Interviewer: Which surface of the target does the binder cover?

Designer: A patch of strands and neighbouring loops, rich in aromatic side chains, on an SH3 domain-containing protein from Actinoplanes. All structures and binding effects here are computed predictions, not laboratory measurements.

Interviewer: The target sequence is: MRARTGAALAAITLATGGLVATTASPAAASCSHAHSFLDGYIGFISGTDAALRVGPHHTGTACRIVDRAYYGDAAQYHCYTSGSTYNGWSTWTWVYVPSLNKSGWVNDALLYGRGAVEEC

The starting minibinder, 68 residues long, is: QKFKLMNPETQEQKKSVFKFFLDTIINQPEYAEELLELIKELEKSVNPSPEEKKIFDELKEKALKAIQ

Backbone model:
Amino acid sequence: MRARTGAALAAITLATGGLVATTASPAAASCSHAHSFLDGYIGFISGTDAALRVGPHHTGTACRIVDRAYYGDAAQYHCYTSGSTYNGWSTWTWVYVPSLNKSGWVNDALLYGRGAVEEC
Amino acid sequence: QKFKLMNPETQEQKKSVFKFFLDTIINQPEYAEELLELIKELEKSVNPSPEEKKIFDELKEKALKAIQ
């Protein structure tokens, strides 16, 4: 019974994780998501190109592209959050790209080191 | 709040880091003092060629001017 009830352990963590429901933010459903300069990692665009978007979604609610950065462009990684899944990655990092002087959400599949390590 | 620099592993990454420093000094001069220290740290760690040393000297000069 205990070995088959991994769901029971998840249920126990869900009971203590009432926070999960409160931290599973409505911002995941919109193109407006809070961000903060929590990381400080200087990274790079690792995809051929990467859209910088106003929110962490490229499909469902496809969030507007504010600019594009290209392979090798350096970026400040600020923090990550959940969003739509691109190339198997559902985490998105808010980045500042100094060469563009612009910021936006980029899917972690397109970032060297897979983006920020600190969650927004 | 402060920048953390991964050491560049390739010449292309090194060029991108140099451009990062230049563009950040221009667009975010409030970080110039921190960037100056990062530039010095990177210079020590990469053992630069003579041409790279000229680039490091130029970046340090630009950062110093921005601090004023």
């Amino acid at each position: 019974m205990r070995a088959r009830t991994g769901a029971a352990l998840a249920a126990i963590t869900l009971a203590t994780g009432g926070l999960v429901a409160t931290t599973a933010s409505p911002a995941a459903a919109s193109c407006s998501h809070a961000h903060s300069f929590l990381d400080g990692y200087i990274g790079f665009i690792s995809g051929t190109d990467a859209a910088l978007r106003v929110g962490p979604h490229h499909t469902g609610t496809a969030c507007r592209i504010v600019d594009r950065a290209y392979y090798g462009d350096a970026a400040q990684y600020h923090c990550y959050t959940s969003g739509s899944t691109y190339n198997g990655w559902s985490t998105w990092t808010w980045v500042y790209v100094p060469s563009l002087n612009k910021s936006g959400w980029v899917n972690d599949a397109l970032l060297y080191g897979r983006g920020a390590v600190e969650e927004c | 709040q402060k920048f953390k620099l991964m050491n560049p592993e390739t010449q292309e990454q090194k060029k991108s880091v140099f451009k990062f420093f230049l563009d950040t000094i221009i667009n975010q001069p409030e970080y110039a003092e921190e960037l100056l220290e990062l530039i010095k740290e990177l210079e020590k760690s990469v053992n630069p060629s003579p041409e790279e040393k000229k680039i490091f000297d130029e970046l340090k000069e630009k950062a110093l001017k921005a601090i004023q």

Each candidate makes one swap in the baseline, the best design so far. How would you characterise the effect of Q13→E on binding?

Designer: Q13, in the binder's first helix, rests against target F44. The prediction is strongly favourable, and this becomes the baseline. E13 only grazes target F44 and Y112, while binder K4 gains a hydrogen bond to the backbone of target D39. These contacts hardly explain so large a gain.

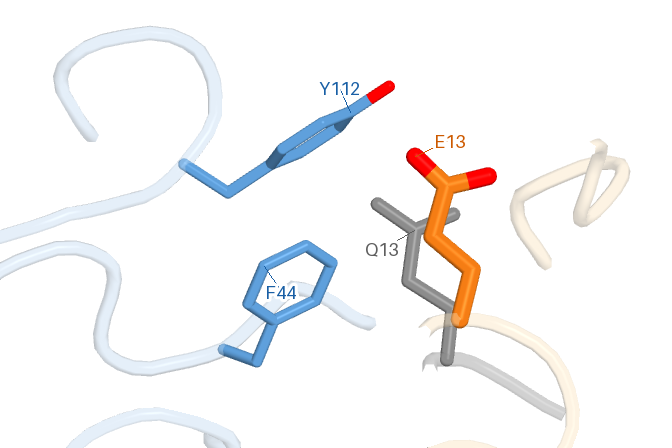
Q13→E beside target F44 and Y112, with the old side chain gray, the new one orange and target residues blue. The close-ups each come from a single predicted structure, whose polar contacts are dashed; some don't hold up in repeat predictions, and the text doesn't count them.

Interviewer: Does E13→Y gain or lose affinity against that baseline?

Designer: It replaces the glutamate skimming target F44 and Y112. It gains predicted affinity and is carried forward. Y13 lies against target I42, F44 and Y112 and hydrogen-bonds to the I42 backbone. Nearby contacts rearrange too, but the likely benefit is a ring that covers a hydrophobic patch while its hydroxyl finds a polar partner.

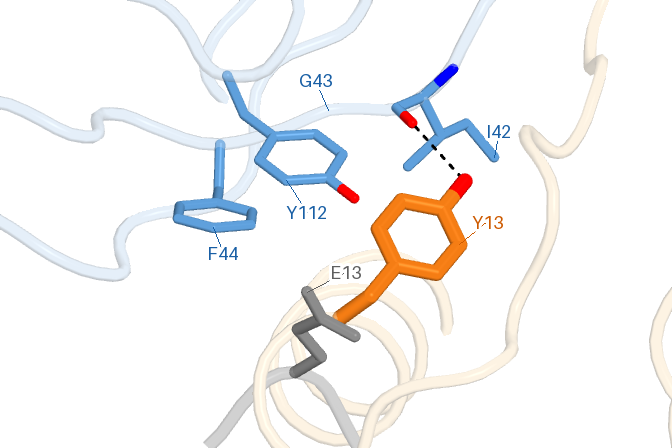
E13→Y with target I42, G43, F44 and Y112.

Interviewer: How does K19→Y alter the interaction?

Designer: Binder K19, on the same helix, just brushes target G72. The modelled interaction is greatly diminished, so lysine stays. No reliable binding arrangement emerges, leaving no contacts to explain why.

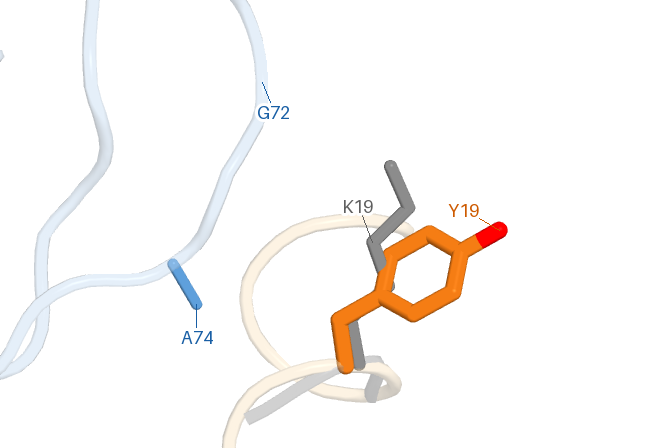
K19→Y overlaid on the earlier pose, near target G72 and A74.

Interviewer: Is binding enhanced by S16→Y?

Designer: Binder S16 touches target F44 and hydrogen-bonds to the backbone of G72. No, predicted binding is sharply diminished. The candidate cannot be placed with confidence; perhaps tyrosine is too bulky where the helix runs so close to the target.

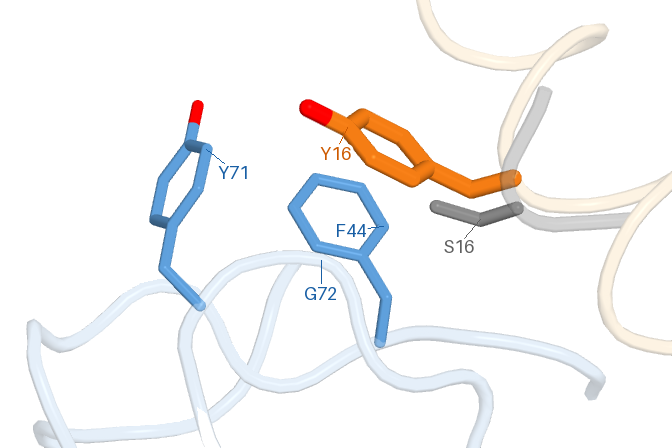
S16→Y with target F44, Y71 and G72.

Interviewer: Does K4→D do anything to binding at all?

Designer: K4, in the binder's opening loop, forms backbone-to-backbone hydrogen bonds with target G40 and I42 and leans on G40 and Y41. Yes, the swap is predicted to weaken binding severely, and no dependable pose remains. Aspartate may be too short to cover Y41, and its charge may sit badly near target D39.

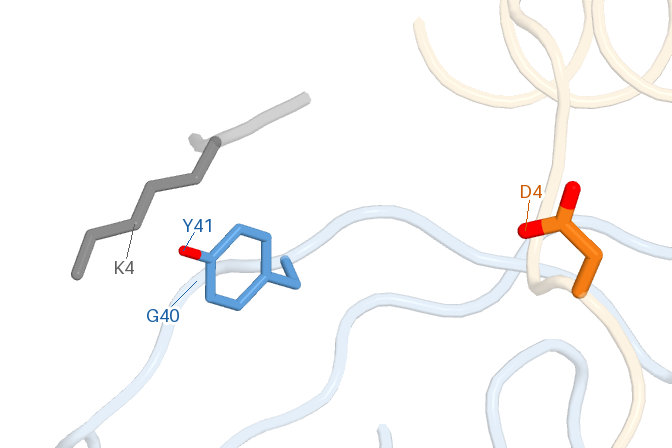
K4→D overlaid on the earlier pose, near target G40 and Y41.

Interviewer: Quick check on D23→A: gain, loss, or wash?

Designer: D23, on the binder's helix, sits against target P98 and S99. A large predicted loss. Alanine still touches both, but the binder shifts, and its K2 leaves target F37 and Q76 for new partners, including a salt bridge with D108. Aspartate may help set the binder's orientation.

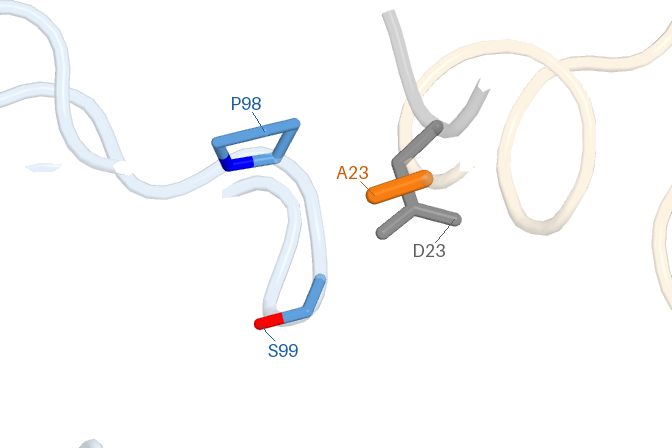
D23→A with target P98 and S99.

Interviewer: What effect does F3→Y have on binding?

Designer: In the baseline, the binder's loop residue F3 contacts target Q76. The prediction is very unfavourable. The candidate has no convincing pose, so the cause is unclear, though the added hydroxyl may be hard to accommodate.

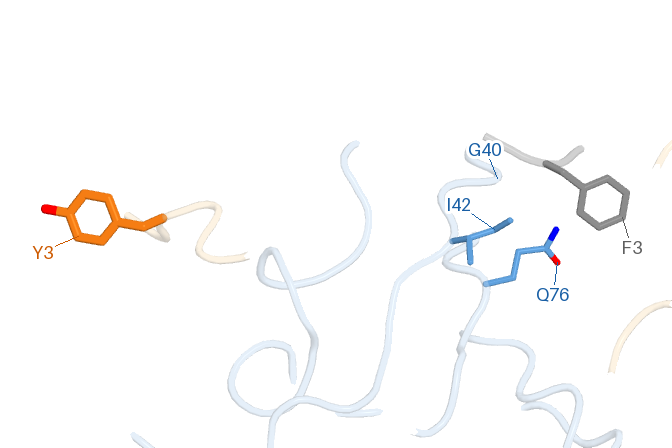
F3→Y overlaid on the earlier pose, near target G40, I42 and Q76.

Interviewer: Does F3→W gain or lose affinity?

Designer: This enlarges the same ring beside target Q76. It loses much of its predicted affinity. W3 reaches target F37 as well as Q76, and other contacts appear, but binder K2 loses its backbone hydrogen bond to Q76. The bulk may disturb the loop's fit.

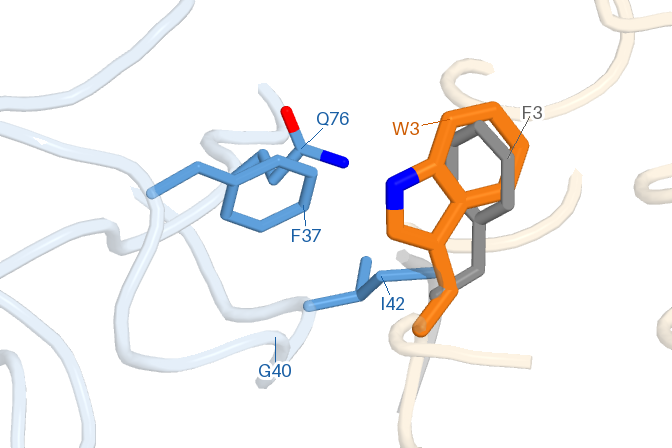
F3→W with target F37, G40, I42 and Q76.

Interviewer: How does V17→I change the interaction?

Designer: V17, on the binder's helix, now scarcely reaches target I42. The modelled interaction is enhanced, and I17 joins Y13 in the baseline. Isoleucine settles against I42, its extra carbon probably closing a small gap. Binder N7 also gains a hydrogen bond to target Y112, while binder F3 leaves target Q76.

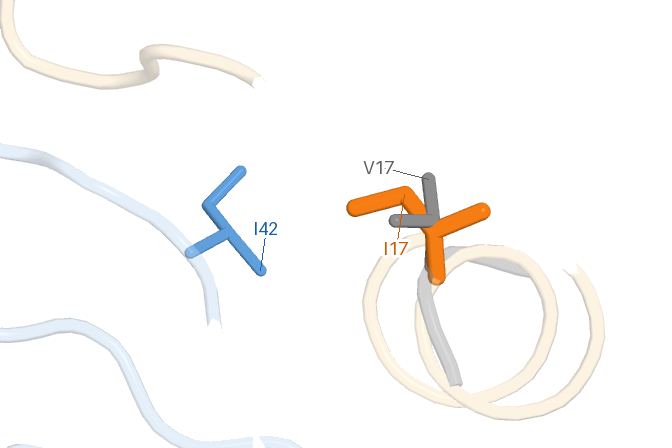
V17→I beside target I42.

Interviewer: Does M6→L enhance binding?

Designer: M6, in the binder's loop, nestles against target Y41, I42 and Y112. No, computed binding is much diminished. Leucine keeps both tyrosines but misses I42, suggesting that methionine's longer, flexible chain fits better.

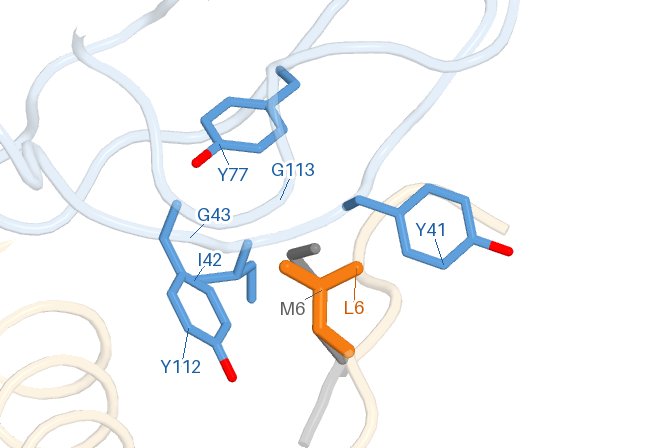
M6→L among target Y41, I42, Y77 and Y112.

Interviewer: Does F3→I make any difference?

Designer: Binder F3 now rests on target I42. Yes, the swap is expected to weaken binding greatly. Isoleucine keeps that contact and binder L5 joins it, but hydrogen bonds from binder N7 to target Y112 and binder S16 to target G72 disappear. The changed shape may unsettle the wider interface.

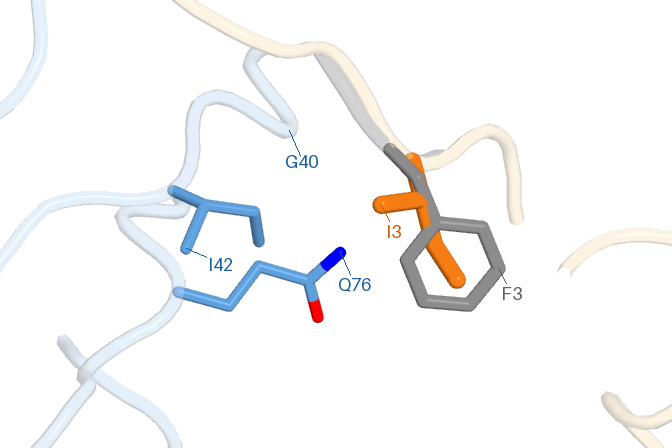
F3→I with target G40, I42 and Q76.

Interviewer: And M6→K: gain, loss, or wash?

Designer: The methionine spans target Y41, I42 and Y112. A heavy loss is predicted. Lysine retains only Y41, and binder Y13 and I17 both lose their packing against target I42. A charge probably suits this hydrophobic spot poorly.

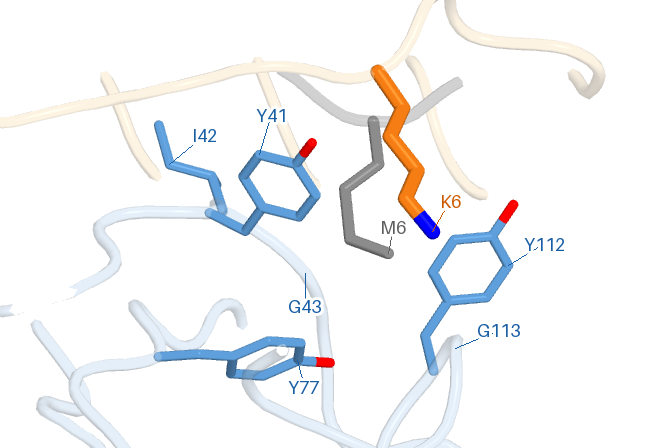
M6→K among target Y41, I42, Y77 and Y112.

Interviewer: How would you describe the effect of K4→S?

Designer: Binder K4 lies along target G40 and Y41, its backbone paired with G40 and I42. Predicted binding suffers badly, with no trustworthy placement. Serine is uncharged, so repulsion alone cannot explain the results here; lysine's length or positive charge probably matters.

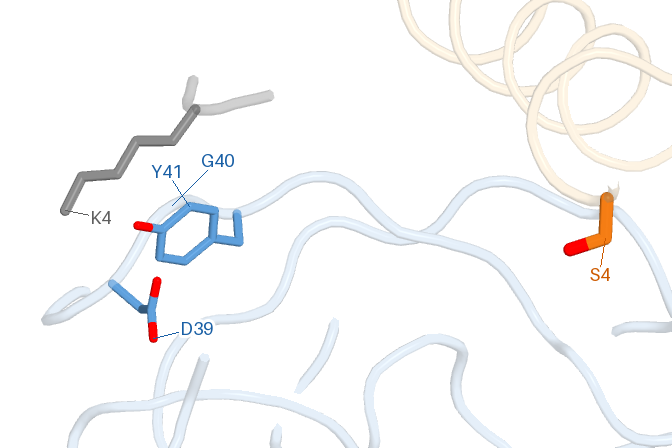
K4→S overlaid on the earlier pose, near target D39, G40 and Y41.

Interviewer: Is affinity gained or lost with M6→H?

Designer: Again we start from methionine touching target Y41, I42 and Y112. Modelled affinity falls steeply. Histidine holds the tyrosines, but neither it nor binder Y13 packs against target I42. New contacts elsewhere apparently cannot make up for a rigid, polar ring here.

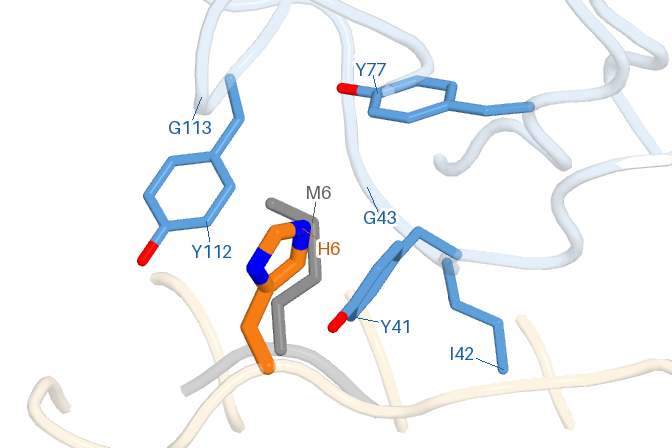
M6→H among target Y41, I42, Y77 and Y112.

Interviewer: What does M6→V do to the interaction?

Designer: It shortens the side chain bridging target Y41, I42 and Y112. The predicted interaction is greatly diminished. Valine reaches only Y41, the binder shifts, and its I17 comes off target I42. Each replacement for M6 loses its own I42 contact, which may be the shared problem.

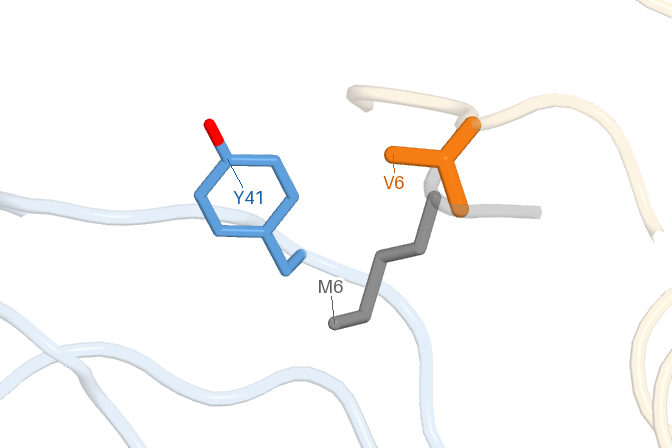
M6→V beside target Y41, with the old binder overlaid on the new pose.

Interviewer: Is binding enhanced by K4→D now that the baseline carries I17?

Designer: Binder K4 still pairs with the target strand and covers G40 and Y41. No, predicted binding is again far weaker, with no settled pose. Better helix packing apparently cannot replace what lysine supplies.

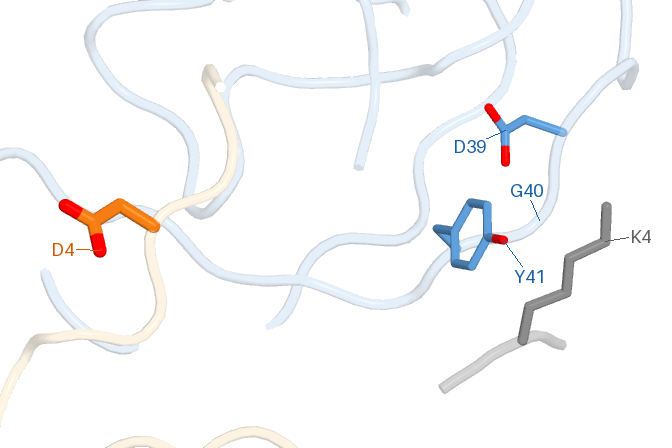
K4→D overlaid on the earlier pose, near target D39, G40 and Y41.

Interviewer: Does N27→G affect binding at all?

Designer: N27, at the end of the binder's first helix, hydrogen-bonds to the backbone of target P98 and touches N101. Yes, it weakens predicted binding drastically. Glycine makes no lasting contact, and binder N7 loses its bond to target Y112. The swap probably removes an anchor and may loosen the helix.

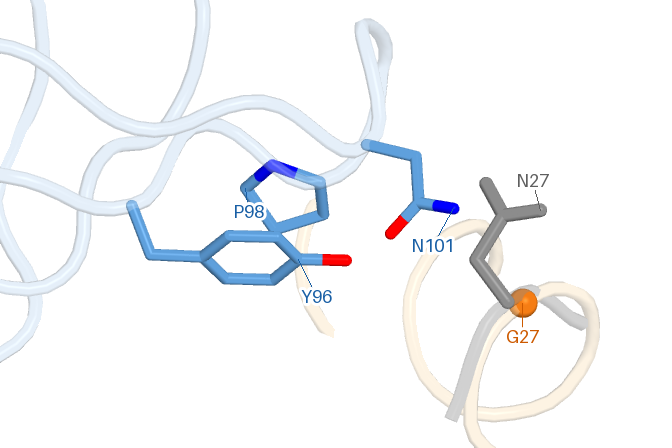
N27→G with target Y96, P98 and N101.

Interviewer: Gain, loss, or wash for D23→L?

Designer: Binder D23 still meets target P98 and S99. A predicted loss, though not a drastic one. Leucine keeps both contacts, and binder F3 regains target Q76, so the contacts don't explain it. Since alanine also loses, this position may prefer a polar or acidic group.

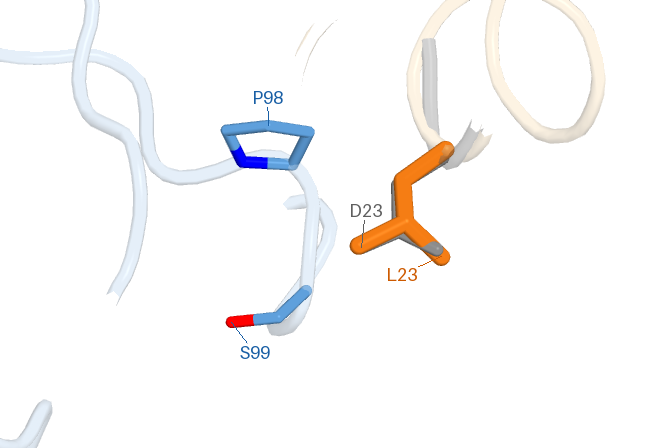
D23→L with target P98 and S99.

Interviewer: Which design comes out best overall?

Designer: The one carrying Q13→Y, reached through glutamate, and V17→I. It is predicted to bind far better than the start, with a confidently modelled interface. Its sequence is: QKFKLMNPETQEYKKSIFKFFLDTIINQPEYAEELLELIKELEKSVNPSPEEKKIFDELKEKALKAIQ

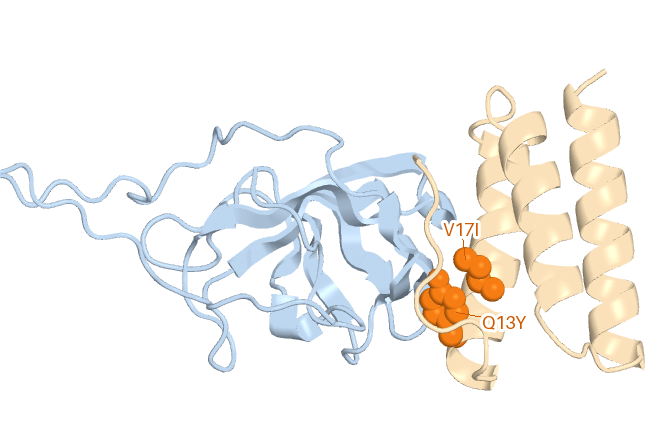
The whole final complex, with the target pale blue, the binder pale orange and the changed side chains, Y13 and I17, as orange spheres.

Interviewer: So what does this target want from a binder?

Designer: The predictions favor close hydrophobic packing around target I42, supplied by the binder's F3, M6, Y13, I17 and F20. Position 13 suits an aromatic ring that can also hydrogen-bond, 17 suits isoleucine over valine, and 6 suits long, flexible methionine. Around that core, they favor lysine at 4, where the binder pairs with the target strand, small serine at 16 against target G72, and aspartate at 23 and asparagine at 27 beside target P98.

They argue against shortening the binder's K4, putting branched or polar residues at 6, placing tyrosine at 16 or 19, making 23 nonpolar or removing the side chain at 27. At position 3, even close aromatic relatives are predicted to bind far worse, so phenylalanine is the one to keep.